The target is the rhodanese domain of human dual specificity protein phosphatase 2.

Target sequence: EAERTLLLDCRPFLAFCRRHVRAARPVPWNALLRRRARGPPAAVLACLLPDRALRTRLVRGELARAVVLDEGSASVAELRPDSPAHVLLAALLHETRAGPTAVYFLRGGFDGFQGCCPDLCS

Starting antibody Fv, numbered sequentially along each chain: VH: QVQLVQSGAEVKKPGASVKVSCKASGYTFTYSLMHWVRQAPGQGLEWVGWISWRSGNTFYAQKFRGRVTMTRDTSISTAYMELSRLRSDDTAVYYCARDDPEYDDDALAYWGRGTLVTVSS VL: QAVLTQPPSVSGAPGQRVTISCTGSSSKNGLFLNIHWYQQLPGTAPKLLIYGDDERPSGVPDRFSGSKSGTSASLAITGLQAEDEADYYCQSFDLSGKVYVFGGGTQLTVL

Predicted structure:
């Protein structure tokens, strides 16, 4: 539906299942994937975004924007370097830097979004 | 409308400290960072650091670590930057600047008018 | 530390188009988010002119535009006017160092 915007939810999977922004995709994040998500940015992105067709569209610049969110962080400046949102943002920026796709972080995360836009959550 | 009102110009001697204030009005800034940016005469903009309005956490550019302290008082909507062990090359206009939830969180949407700090023997 | 590089000056005649480039260091440590642009008129504080590479805040004329291609961003000003004579800065956030970085600034002269 929002085929030009990719919305990526870095919250724990159980939190995503309880409630999430409509059309958002959950990002897998666990101890095993964290170890496998070390290395070249393309390999990191493959771990965090396993849908190959979607990754191909992203890398080719066929998406207008990619938006990363977590539970409620107010600023990308405050993300811990080992957090899933930080790791995903770094991989996205590296893999999309030659093309037109804009990479964003959603200020206030899911908490902020559901407060302002509860009808867009499921 | 967001306004940032800064304290007045200061003249200091080398080795002294200066504390600049920035009062915010017009107001919802729950997720804002307050940034400090300086500009030496005839020079470009140099980022000094930020303070989180909500948490009071700070992050400083490496050049200023150990000499700069940023604080805020939420009850009077005021942020402060203190720079110690002043040198003549700290002479600059010091701006406070703040982000806005409607823009990218790394964009500085609102700026104070600046506080000139002059460091001279 | 990561660096954003701008030409020190550009000039143009009234009515012409000028562009100002902003190029991120491609050496290994810079992972910049989107590019923002500021206008600083003589004797005044900087003002946000373009954010998110190409978005205009309310009140900024559409003759100002931003774009980004690869590691370079560009500010374009069309229909150049005398009041456009100012310093222009690009800025981004370097995710890898977690620092805010300004370009060195570009002085625009209107001939």

All structures and effects on binding described here are computational predictions, not measurements.

## Round 1: light-chain N34→P

Light-chain N34→P, in CDR-L1, is predicted to be tolerated. The asparagine only grazes target V103 and Y104, whereas proline rests against Y104. Two heavy-chain hydrogen bonds disappear, which may offset the added packing. The starting design remains the parent, the best design so far and the basis for the next round.

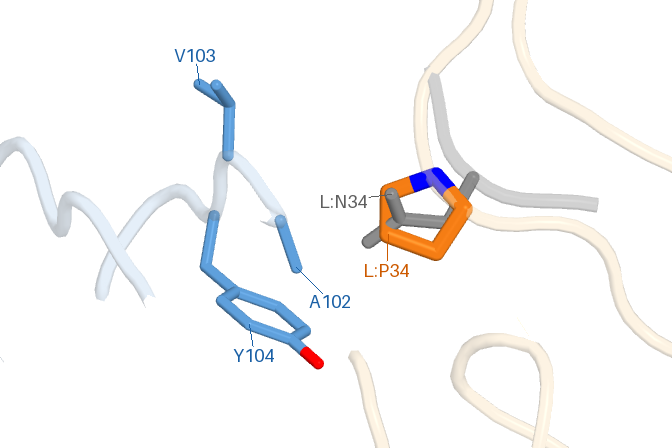
Light-chain N34→P beside target A102, V103 and Y104, with the old side chain gray, the new one orange and the target residues blue. In every panel, a dashed line is a polar contact in that particular model; the text counts only contacts that most of the models share.

## Round 2: light-chain N34→H

Light-chain N34→H has a slightly positive predicted effect. Histidine lies against target Y104 and also hydrogen-bonds to the backbone of V103. A ring with polar nitrogens can do both jobs, which may suit this target strand. H34 is carried forward.

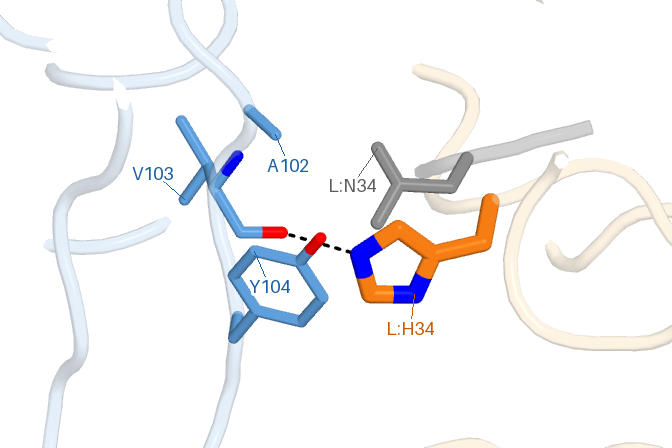
Light-chain N34→H beside target A102, V103 and Y104.

## Round 3: light-chain K98→R

In CDR-L3, light-chain K98→R is predicted to be advantageous. Lysine hydrogen-bonds to the backbone of target A77 and L79. Arginine keeps only the L79 bond but adds packing against target P81. Since the charge is unchanged, covering this loop proline is a plausible source of the gain. R98 joins the parent.

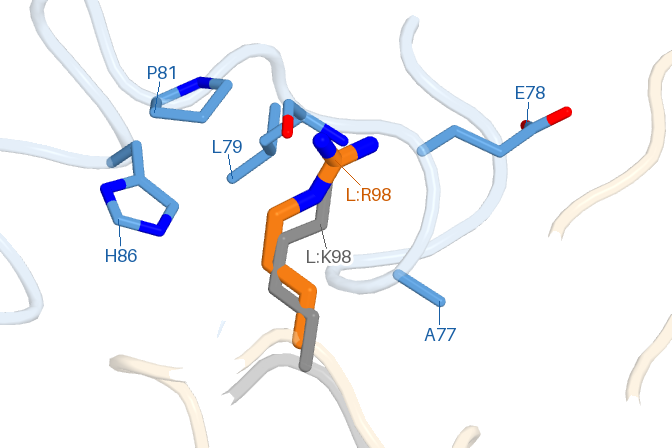
Light-chain K98→R with target A77, L79 and P81.

## Round 4: light-chain R98→L

The predicted effect of light-chain R98→L is neutral. Leucine gives up the hydrogen bond to target L79 but still meets P81, suggesting that nonpolar contact matters more here than charge or hydrogen bonding. The parent keeps arginine.

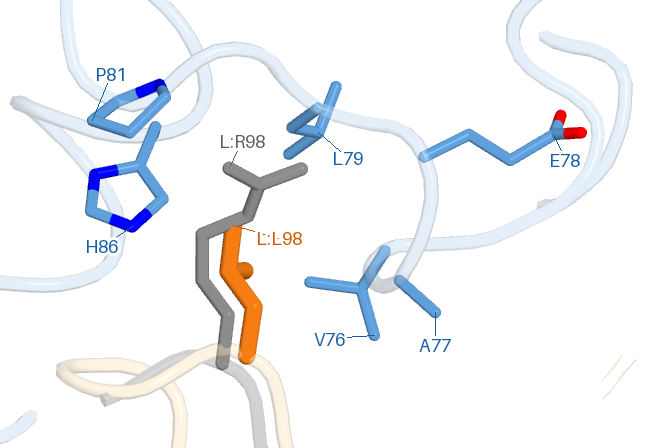
Light-chain R98→L with target L79, P81 and H86.

## Round 5: heavy-chain D100→E

Heavy-chain D100→E, in CDR-H3, is predicted to be tolerated. Either acid only brushes target R107, so the extra length adds little. Elsewhere, the heavy chain gains hydrogen bonds while the light chain loses some packing. The parent is unchanged.

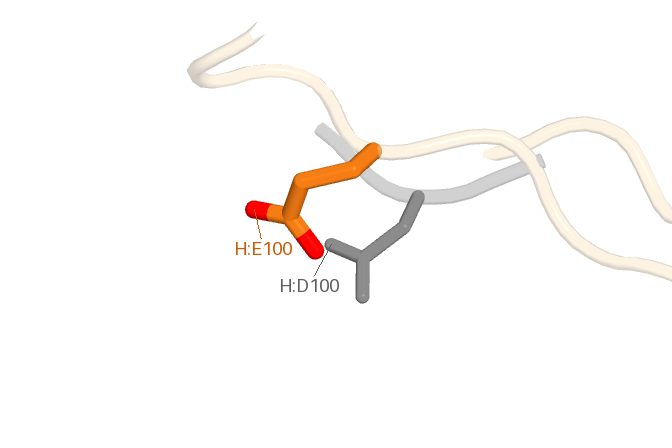
Close-up of heavy-chain D100→E.

## Round 6: heavy-chain D100→Y

Heavy-chain D100→Y leaves predicted binding about the same. Tyrosine trades the marginal contact with target R107 for no consistent contact at all. Neither the charge nor the size of this side chain seems important, and D100 stays.

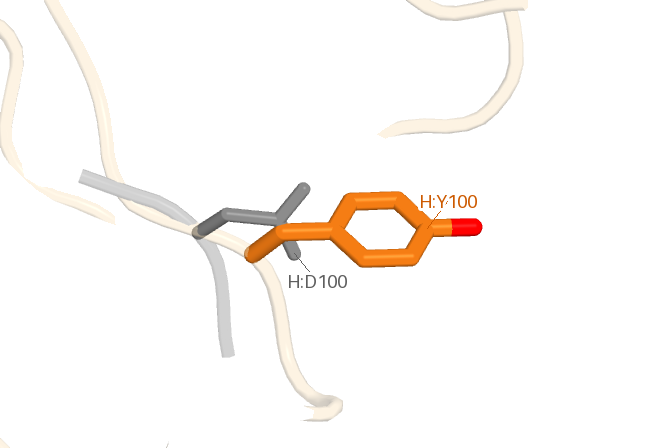
Close-up of heavy-chain D100→Y.

## Round 7: light-chain D54→N and F93→Y

Light-chain D54→N in CDR-L2 and F93→Y in CDR-L3 are together predicted to be advantageous. Position 54 loses a negative charge but has no stable target contact before or after. Tyrosine 93 adds a hydroxyl and covers target V76 and A77, as phenylalanine does. Elsewhere, heavy-chain D100 gains a backbone hydrogen bond to target R107. The local contacts do not explain the gain, and neither substitution can be credited alone. Both enter the parent.

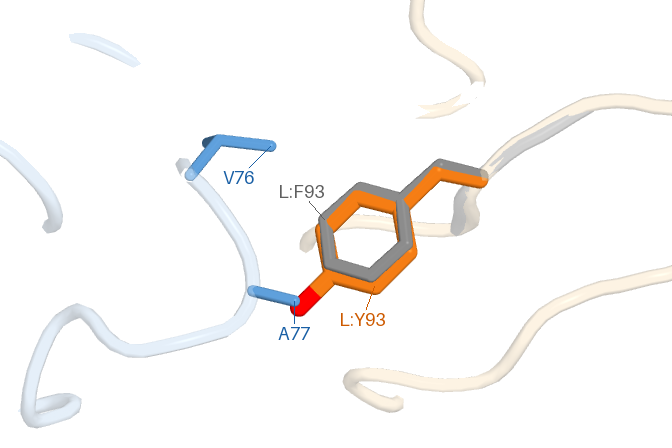
Light-chain F93→Y with target V76 and A77.

## Round 8: light-chain H34→F

For light-chain H34→F, the predicted effect is negative. Phenylalanine spreads across target A102, V103 and Y104 but cannot make histidine's hydrogen bond to the V103 backbone. Among other rearrangements, heavy-chain D99 loses its salt bridge to target R107. The broader packing and new polar contacts elsewhere apparently fail to repay these losses, so H34 stays.

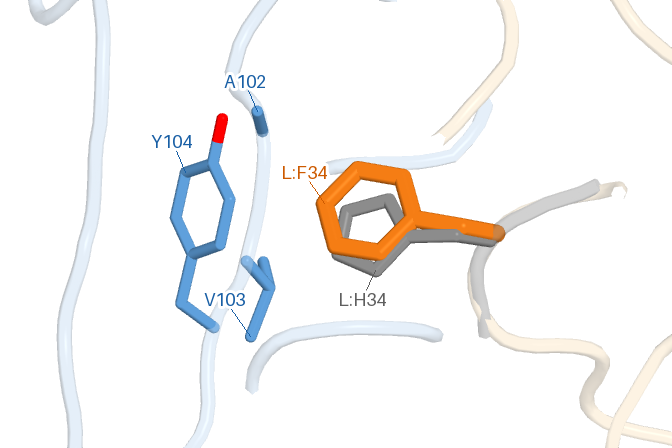
Light-chain H34→F beside target A102, V103 and Y104.

## Round 9: light-chain L95→I

Light-chain L95→I, in CDR-L3, is predicted to be tolerated. Both isomers nestle against H86, L89, A90 and L93 on a target helix and make a backbone hydrogen bond to H86. This largely hydrophobic patch seems to accept either branching pattern. The parent retains leucine.

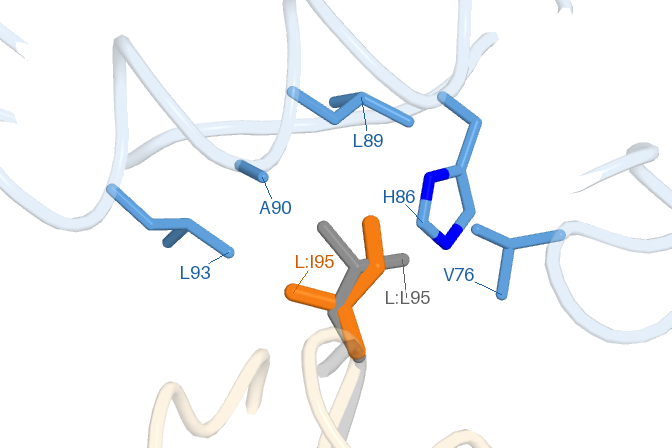
Light-chain L95→I with target H86, L89, A90 and L93.

## Round 10: heavy-chain D105→N

In CDR-H3, heavy-chain D105→N has a neutral predicted effect. Aspartate hydrogen-bonds to the backbone of target V76, while asparagine turns to that of target F105, and both lie against R107. One backbone partner may simply stand in for the other, with no need for the charge. The substitution is not kept.

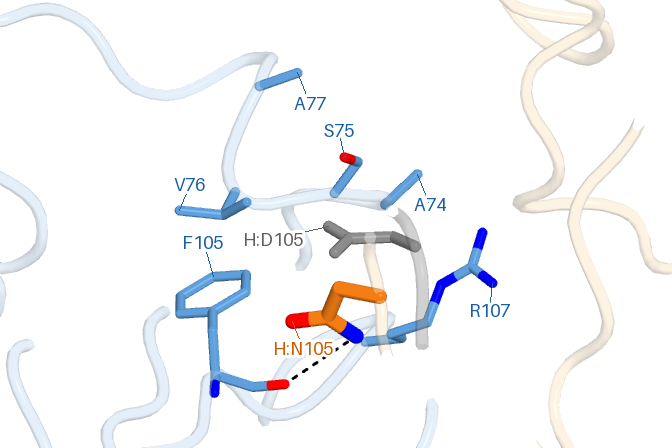
Heavy-chain D105→N with target V76, F105 and R107.

## Round 11: light-chain Y93→V

Light-chain Y93→V is predicted to be severely damaging. Tyrosine covers target V76 and A77, but with valine the antibody cannot be placed reliably on the target, so its contacts are unknown. Because phenylalanine and tyrosine both fit here, a large ring is probably needed to fill the space. Y93 remains.

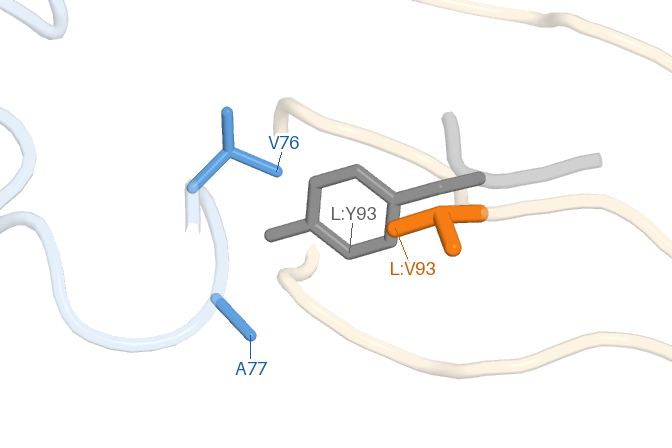
Light-chain Y93→V with target V76 and A77.

## Round 12: heavy-chain S55→D

The predicted effect of heavy-chain S55→D, in CDR-H2, is positive. Serine skims target E78, and aspartate makes no lasting target contact. However, neighboring heavy-chain R54 forms a salt bridge with E78, and heavy-chain D105 gains a backbone hydrogen bond to target R107. The benefit therefore looks indirect, perhaps through the way the loop sits. D55 is carried forward.

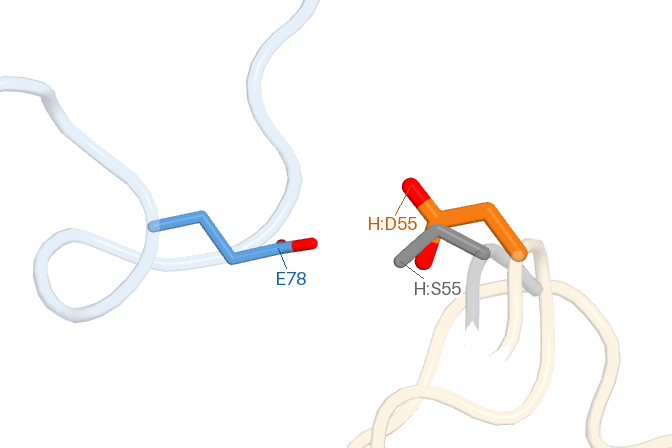
Heavy-chain S55→D with target E78.

## Round 13: heavy-chain F29→Y

Heavy-chain F29→Y, in CDR-H1, is predicted to be tolerated. Phenylalanine has no regular target contact, and tyrosine only just reaches A74 and R107. Target E78 loses its salt bridge with heavy-chain R54 and lies near the like charge of D55, while heavy-chain D105 shifts toward target S75 and V76. That bridge thus appears replaceable. The parent keeps F29.

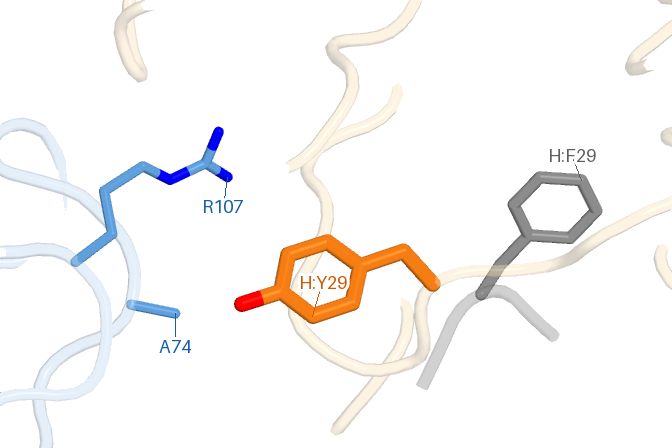
Heavy-chain F29→Y with target A74 and R107.

## Round 14: light-chain E55→N

In CDR-L2, light-chain E55→N is predicted to be damaging. Neither residue engages the target consistently, so direct contacts offer no explanation. Farther away, some heavy-chain packing appears, but heavy-chain bonds to target E78 and R107 are lost, as is the contact of light-chain L31 with target H94. The effect may be indirect, and E55 is retained.

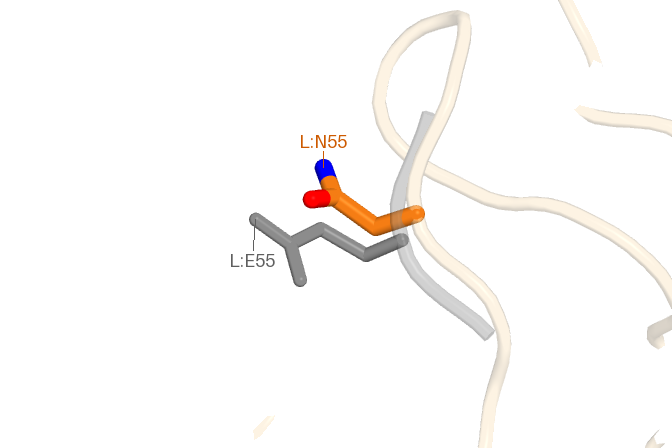
Close-up of light-chain E55→N.

## Round 15: heavy-chain T30→I and light-chain N54→D

Combining heavy-chain T30→I in CDR-H1 with light-chain N54→D, which restores the starting residue, has a negative predicted effect. Neither position holds a target contact before or after. Heavy-chain contacts reshuffle around target E78 and R107, with Y31 and W50 gaining as L33 and D105 lose. The cost cannot be assigned to either substitution, and neither is kept.

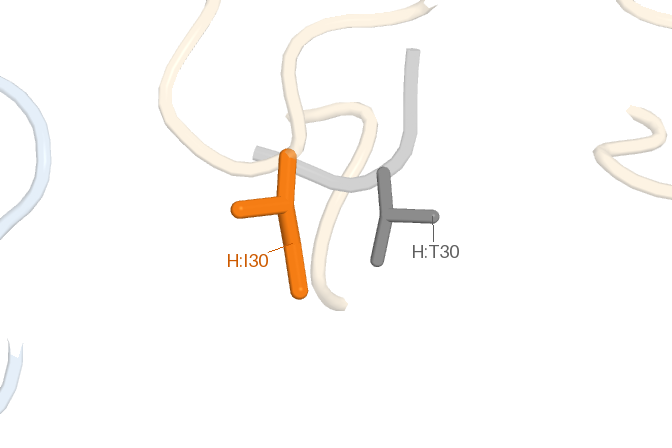
Close-up of heavy-chain T30→I.

## Round 16: heavy-chain W50→M

Heavy-chain W50→M, in CDR-H2, is predicted to be strongly damaging. Tryptophan presses against target A77, whereas methionine makes only glancing contact with S75 and A77. The antibody shifts, gaining contacts through heavy-chain Y31 but losing those of heavy-chain L33 and R54 with target E78. The broad, rigid indole probably gives support that a flexible side chain cannot. W50 stays.

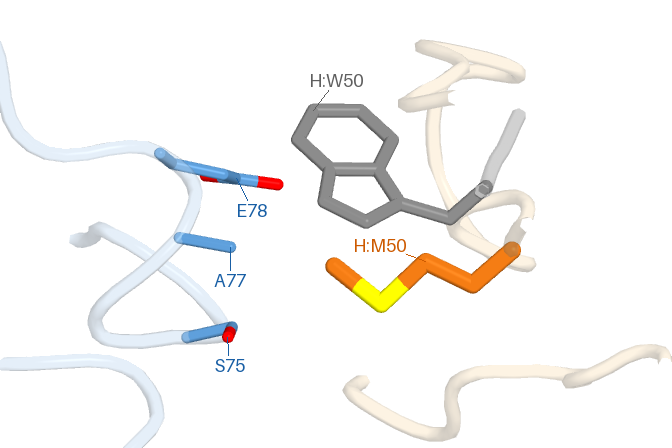
Heavy-chain W50→M with target S75, A77 and E78.

## Round 17: light-chain R98→M

Light-chain R98→M is predicted to be tolerated. In the current parent, arginine simply leans on target P81, and methionine does the same. As with leucine, a nonpolar surface that reaches the proline seems sufficient. The parent is unchanged.

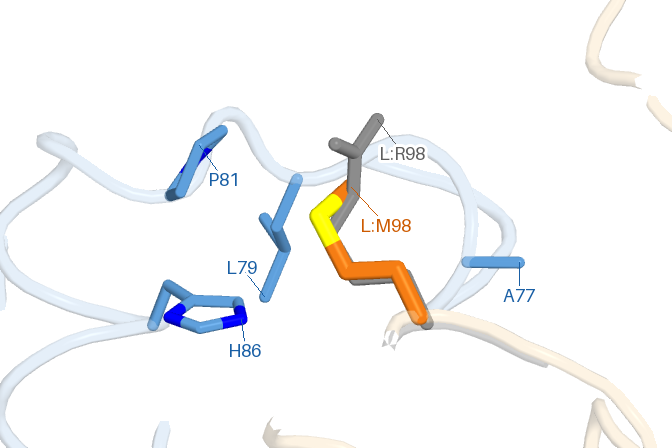
Light-chain R98→M with target L79, P81 and H86.

## The resulting design and what the target favors

The best design overall is the parent from round 12, which is predicted to bind far better than the start. It carries light-chain N34→H, D54→N, F93→Y and K98→R, together with heavy-chain S55→D.

Final sequence: VH: QVQLVQSGAEVKKPGASVKVSCKASGYTFTYSLMHWVRQAPGQGLEWVGWISWRDGNTFYAQKFRGRVTMTRDTSISTAYMELSRLRSDDTAVYYCARDDPEYDDDALAYWGRGTLVTVSS VL: QAVLTQPPSVSGAPGQRVTISCTGSSSKNGLFLHIHWYQQLPGTAPKLLIYGDNERPSGVPDRFSGSKSGTSASLAITGLQAEDEADYYCQSYDLSGRVYVFGGGTQLTVL

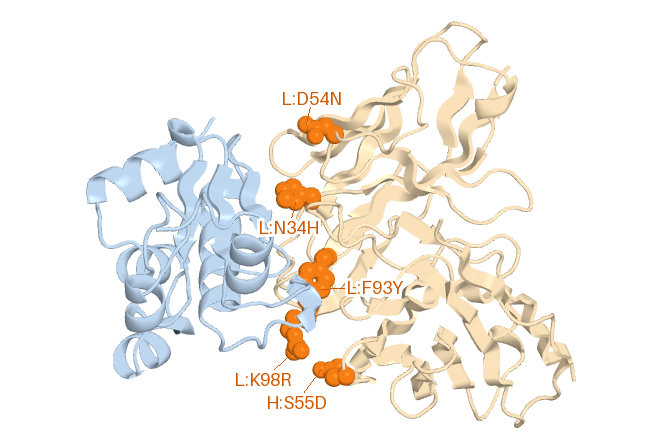
The final complex, with the target pale blue, the antibody pale orange and the side chains that differ from the start as orange spheres.

The predictions favor large aromatic side chains at heavy-chain 50 and light-chain 93, which join light-chain Y100 around target V76 and A77. Aliphatic residues at light-chain 31, 33 and 95 cover the target's helical face from H86 to H94, and either leucine or isoleucine serves at 95. Light-chain 34 slightly prefers histidine, which both packs and hydrogen-bonds along the target strand. Light-chain 98 favors a side chain that reaches target P81, whether arginine, leucine or methionine.

The polar contacts look more adaptable. Heavy-chain D99 and R54 pair with target R107 and E78 respectively, while heavy-chain 100 and 105 need not be acidic. Heavy-chain D55 and light-chain E55 are favored despite lacking steady target contacts. Above all, the predictions argue against replacing the rings at heavy-chain 50 and light-chain 93 with smaller side chains. They also warn against trading light-chain H34 for a purely hydrophobic aromatic ring, or assuming that residues outside the contact surface are free to change.